Q: The target is a PilZ domain-containing protein from a Planctomycetota bacterium: MGADKRRYRRLDTDLEARVKSLAEPGSEPMDVRITNLGPEGAFLRAEELLPVQTQIALDFRIDSYPKEINVIAKVLWLKKTENQRGMGCQFVHIPLFEKNIIIDYILRRYAEHQARMGS

The starting binder is a nanobody, numbered sequentially along its chain: EVQLVESGGGLVQPGGSLRLSCAASGRGVSRMPMGWFRQAPGKGRELVASIDKDDGGTYYPDSVEGRFTISRDNAKRMVYLQMNSLRAEDTAVYYCAAERVTKNPESTVYWGQGTQVTVSS

Folding the sequences together gives this model.
Amino acid sequence: MGADKRRYRRLDTDLEARVKSLAEPGSEPMDVRITNLGPEGAFLRAEELLPVQTQIALDFRIDSYPKEINVIAKVLWLKKTENQRGMGCQFVHIPLFEKNIIIDYILRRYAEHQARMGS
Amino acid sequence: EVQLVESGGGLVQPGGSLRLSCAASGRGVSRMPMGWFRQAPGKGRELVASIDKDDGGTYYPDSVEGRFTISRDNAKRMVYLQMNSLRAEDTAVYYCAAERVTKNPESTVYWGQGTQVTVSS
């Protein structure tokens, strides 16, 4: 029952990640950067954009966790603006422990940002 | 079916220590990632420690890192949480959890009933 009552804004990031389209078996993974991360999704900076509704395997690391985080996501929207090309994605499946590790990462980075903004 | 039973909770003074135990049974539980969550009154359930199925890779949030240590003994089918330097803010019900992670979207999470830890001066 216990719904998580904490509200999280998305975190601006700069994380290396790899993406593979699940619609094209045998395709090569591509390197992208996660520039915005939340517990339910991410924005991926990429030169090559996948169509809306594409399911992807998204693999990345965060500094506080020794394993690669592996999620399945769906491309929901595209941004084609110069210098901001990318894909907004929603996580379709994320394991319990990895989801909570991402939440903790976001909270830690947010606390660091607030400390720097404090007068 | 996986069953998890926590024990070891109790009342302790600030600065004290407790060791929580989680007895795990059921098919494949030794090959599941496991961990501890806690829930204080009026708050959501939060992760405090996890341990991977294989080489014991562990994770701790900053709030407990350096004070809490998770370990597992697959021969005894036990997962432990050693809690040192306890603070009032550590007061909560602590839950053992295990997750059968699959590649399809239906992973299964198993929870214990929880054990109360109270840190009080």

A: All structures and binding outcomes here are predictions, with no affinity measurements behind them.

Q: In the first round, does E99V in the binder's CDR3 help or hurt?

A: It hurts predicted binding badly. Glu99 rests against the target's Pro95 and Leu96 and hydrogen-bonds to the Leu96 backbone. Valine's side chain cannot make that bond, which may be why the variant has no reliable pose. The starting design remains the template.

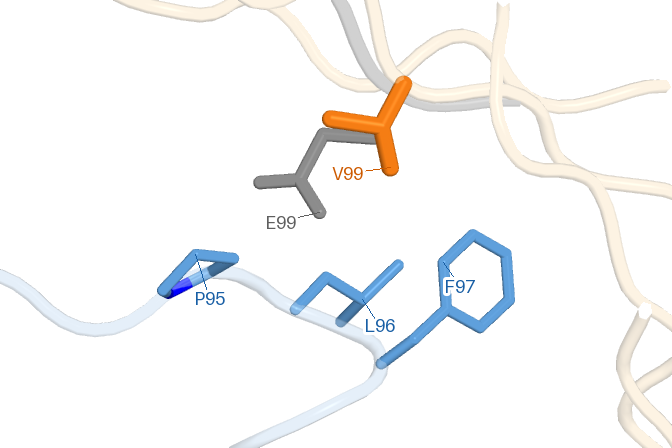
E99V overlaid on the template's pose near Pro95, Leu96 and Phe97, with the old side chain gray, the new one orange and target residues blue. Each close-up shows one of several predicted models, with close polar atoms joined by dashes; the text follows the consensus of the predictions, so the two can differ.

Q: Claim: the CDR3 variant N104S and the template bind about equally. True or false?

A: True, in the predictions. Asparagine and serine both only graze the target's His93, so little seems to be at stake. The template is unchanged.

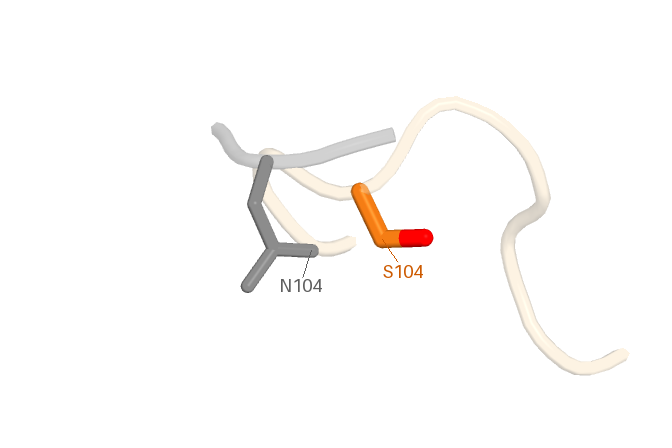
N104S, with no target residue near enough to draw.

Q: Does Y59H, in CDR2, compromise binding?

A: No, it is a predicted improvement and becomes the template. Like tyrosine, histidine lies against the target's Tyr65, Ile101 and Asp104 and hydrogen-bonds to Asp104. Elsewhere, the binder's Glu99 gains a hydrogen bond to the target's Phe97 backbone. The smaller ring may let the binder settle more snugly.

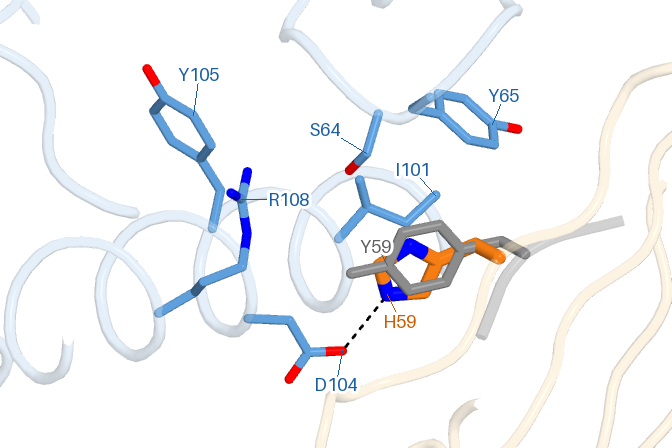
Y59H with target residues including Tyr65, Ile101 and Asp104.

Q: Does G35R, in CDR1, help or hurt?

A: It hurts severely in the model and is dropped. Gly35 just brushes the target's Phe97, and with arginine no dependable pose emerges. There is probably no room for a long, charged side chain there.

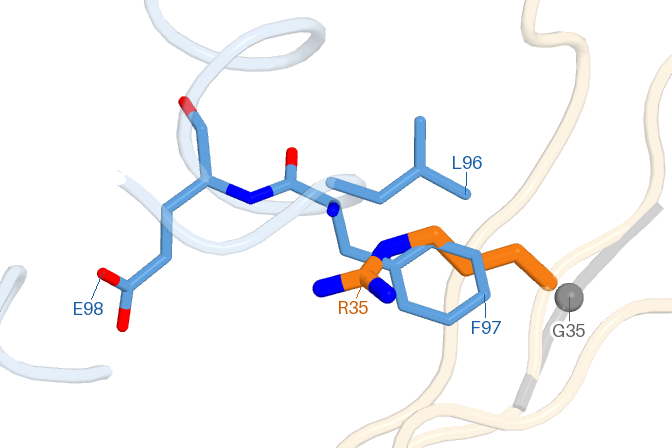
G35R overlaid on the template's pose near target residues Leu96, Phe97 and Glu98.

Q: Claim: the E99I variant binds about as well as the template. True or false?

A: False; it is predicted to bind far worse and is discarded. The binder's Glu99 now hydrogen-bonds to the target backbone at both Leu96 and Phe97. Isoleucine yields no trustworthy pose, suggesting that hydrophobic bulk cannot replace those bonds.

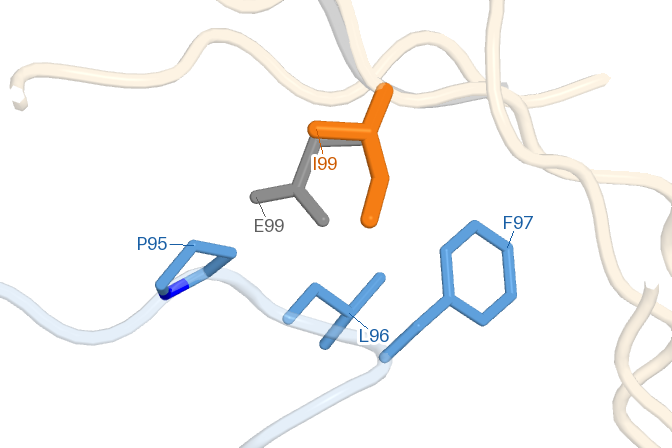
E99I overlaid on the template's pose near target residues Pro95, Leu96 and Phe97.

Q: Does P33Q, in CDR1, compromise binding?

A: No, predicted binding improves, and the template takes on Gln33. Both proline and glutamine sit against the target's Phe97. Meanwhile the binder's Asp62 gains a salt bridge to the target's Arg108, and its His59 loses touch with the target's Tyr65. A small shift in pose may be responsible, since the local contact doesn't explain the gain.

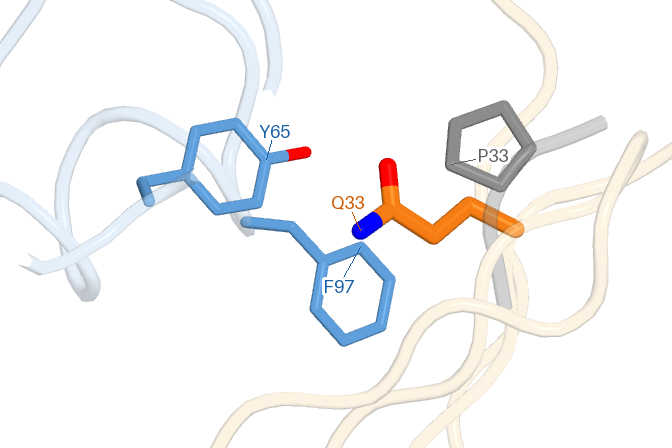
P33Q with the target's Tyr65 and Phe97.

Q: Does G57V, in CDR2, help or hurt?

A: It helps, by prediction, and joins the template. Gly57 has no lasting contact, whereas valine nestles against the target's loop at Tyr65, Pro66 and Lys67. The binder's His59 also regains Tyr65. A compact hydrophobic side chain plausibly covers surface that glycine leaves bare.

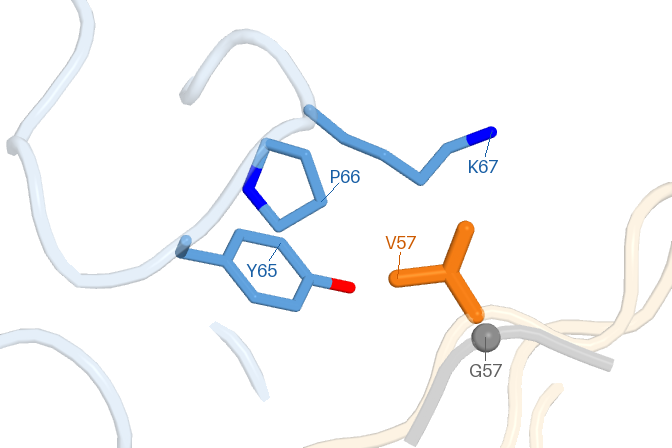
G57V with the target's Tyr65, Pro66 and Lys67.

Q: Claim: the CDR2 variant S50L and the template bind about equally. True or false?

A: False; the variant is expected to bind worse, so Ser50 stays. Serine touches the target's Phe97, and leucine also reaches Tyr65 and Ile101, but the binder's Pro105 loses the target's Ile72. The extra bulk may wedge the partners apart, so more local contact need not mean a better fit.

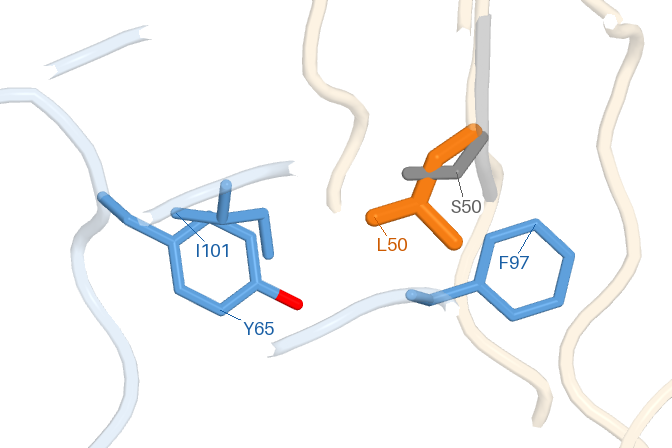
S50L with the target's Tyr65, Phe97 and Ile101.

Q: Does D55G, in CDR2, compromise binding?

A: No, it matches the template in the model and is not adopted. Asp55 forms a salt bridge with the target's Lys67, while glycine makes no persistent contact. The binder's Gln33 gains a hydrogen bond to the target's Tyr65, which may compensate, or the bridge may simply be worth little.

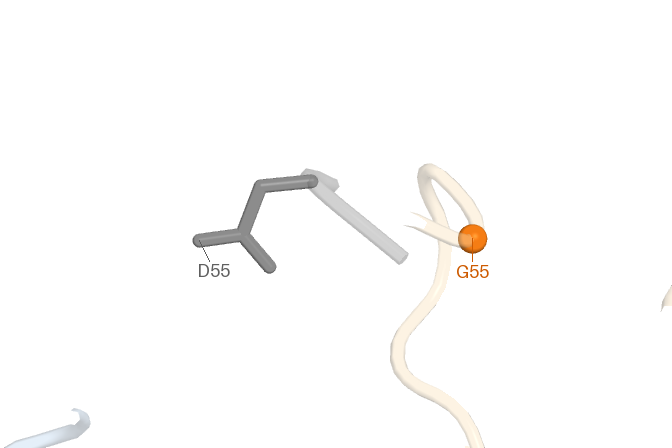
D55G, with the old binder overlaid on the new pose and no target residue near enough to draw.

Q: Does D52E, also in CDR2, help or hurt?

A: Neither, as predicted, so the template stands. Asp52 lies against the target's Lys67 and forms a salt bridge with it. The longer glutamate still touches Lys67 but exchanges the bridge for a hydrogen bond to the target's Tyr65, apparently an even trade.

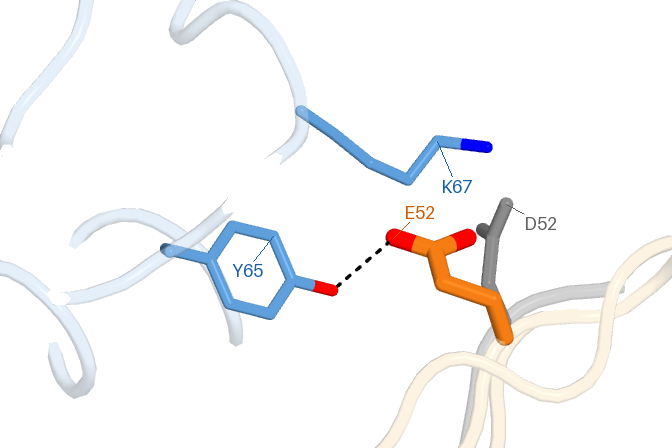
D52E with the target's Tyr65 and Lys67.

Q: Claim: the D52Y variant binds about as well as the template. True or false?

A: True, in the model, and Asp52 is kept. Tyrosine leans on the target's Lys67 without a salt bridge, and the binder's Val57 loses the target's Tyr65. A negative charge at position 52 therefore seems optional, at least with Asp55 present.

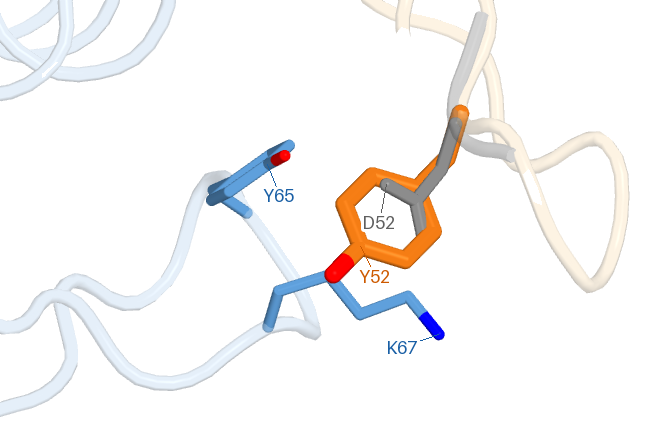
D52Y with the target's Tyr65 and Lys67.

Q: Does P105N, in CDR3, compromise binding?

A: No, predicted binding is level, and the template stays. Pro105 rests on the target's Ile72 and His93. Asparagine keeps Ile72, gives up His93 and reaches Asn70, hydrogen-bonding to its backbone. The gains and losses appear to cancel.

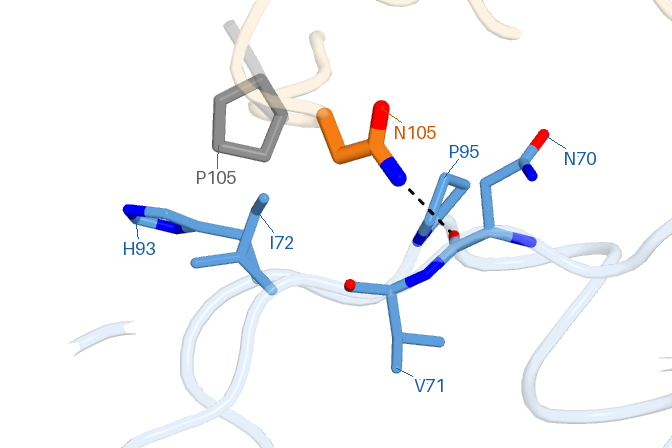
P105N with target residues including Asn70, Ile72 and His93.

Q: Does P105T help or hurt?

A: Neither, by prediction, so proline remains. Threonine leaves the target's Ile72 but touches Asn70, Val71, His93 and Pro95, with a hydrogen bond to the His93 backbone. This part of the target seems to accept several arrangements without preferring one.

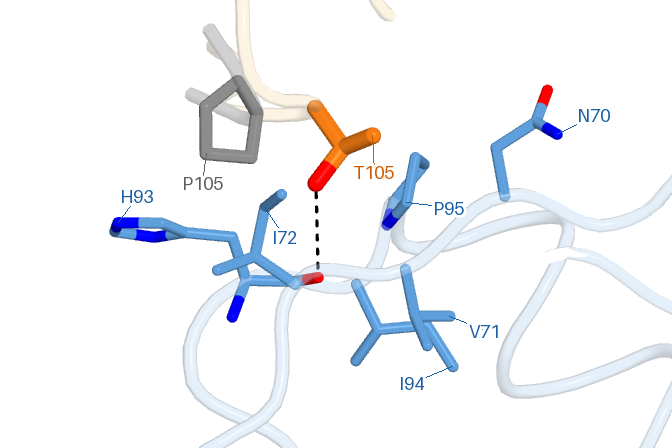
P105T with target residues including Asn70, Val71, His93 and Pro95.

Q: Claim: the CDR1 variant G35T and the template bind about equally. True or false?

A: False; its computed binding is far worse, and Gly35 stays. Glycine's light touch on the target's Phe97 gives way to no convincing pose at all. Threonine is small and neutral yet fares as poorly as arginine, suggesting that even a modest side chain crowds this spot.

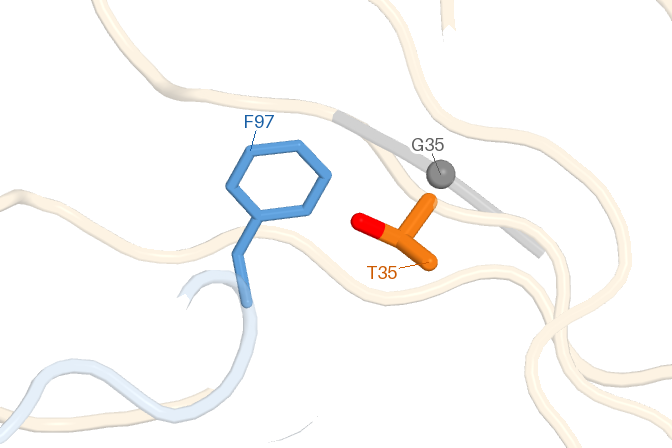
G35T with the target's Phe97.

Q: Does H59W, in CDR2, compromise binding?

A: Yes, predicted binding weakens, so His59 is retained. Tryptophan still touches the target's Tyr65, Ile101 and Asp104, but it hydrogen-bonds to the Ser64 backbone instead of Asp104. The binder's Val57 also loses Tyr65. Since histidine beat tyrosine too, a small ring that can bond to Asp104 seems to fit best.

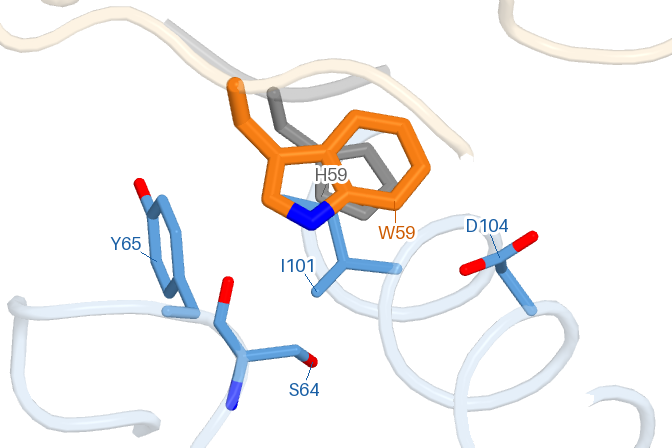
H59W with the target's Ser64, Tyr65, Ile101 and Asp104.

Q: Does E99P help or hurt?

A: It hurts greatly in the predictions and is set aside. Proline cannot reproduce glutamate's hydrogen bonds to the target's Leu96 and Phe97, and it may also distort CDR3. No credible pose results.

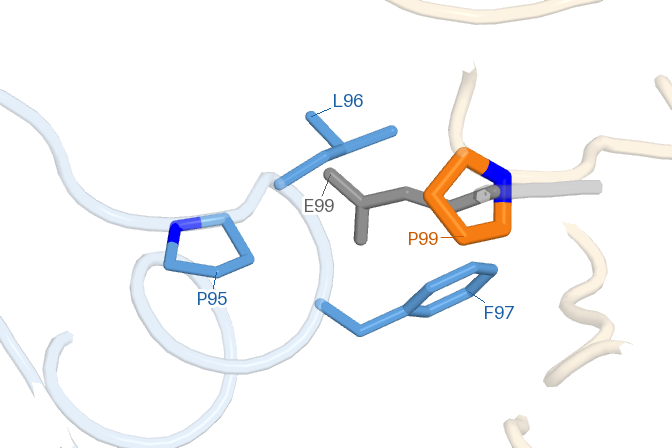
E99P overlaid on the template's pose near target residues Pro95, Leu96 and Phe97.

Q: Claim: the E99Y variant binds about as well as the template. True or false?

A: False; it is modelled as far worse, with no reliable pose, so Glu99 stays. The target's Leu96 and Phe97 begin a helix, where exposed backbone NH groups typically welcome a carboxylate. Tyrosine, like valine, isoleucine and proline, lacks one, which could explain all these losses.

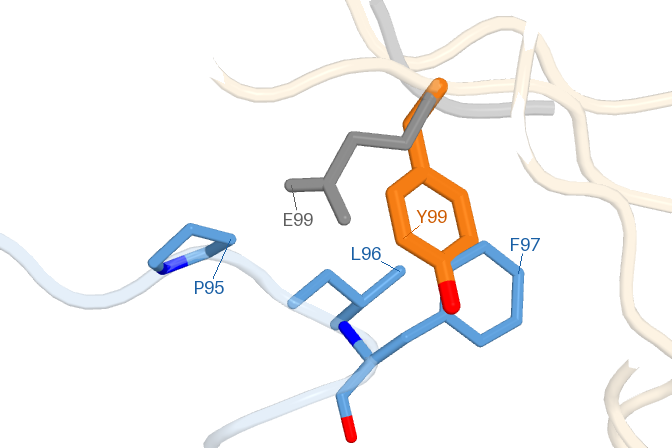
E99Y overlaid on the template's pose near target residues Pro95, Leu96 and Phe97.

Q: Which design is best overall?

A: The template carrying Y59H, P33Q and G57V, which has a confidently modelled interface and is predicted to bind far better than the start: EVQLVESGGGLVQPGGSLRLSCAASGRGVSRMQMGWFRQAPGKGRELVASIDKDDGVTHYPDSVEGRFTISRDNAKRMVYLQMNSLRAEDTAVYYCAAERVTKNPESTVYWGQGTQVTVSS

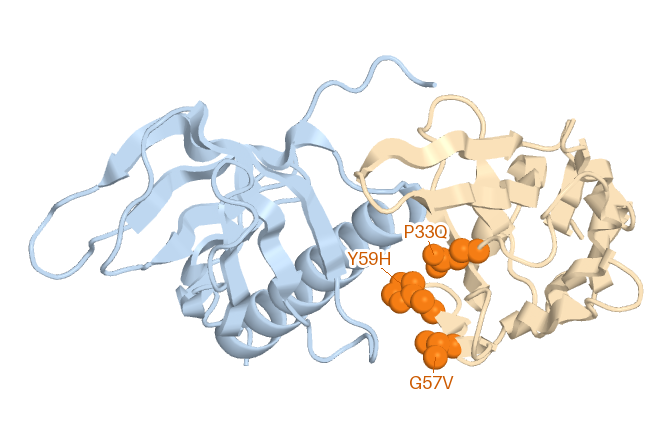
The final complex, with the target pale blue, the binder pale orange and the changed side chains as orange spheres.

Q: What does this target want from a binder?

A: The predictions favor a close fit around the start of the target's helix at Leu96 and Phe97. The binder needs glutamate at 99 to bond to that backbone, glycine at 35, apparently to leave room, and small serine rather than leucine at 50. The binder's Phe37, Leu47, Val101, Val109 and Trp111 supply hydrophobic contact around this patch, though none was varied.

Nearby, the predictions prefer histidine at 59 facing the target's Asp104, valine at 57 against its Tyr65 to Lys67 loop, and glutamine over proline at 33. Binder positions 52, 55, 104 and 105 tolerate the substitutions tried, without gain. The changes to avoid are replacing Glu99, adding a side chain at 35, and adding bulk at 50 or 59.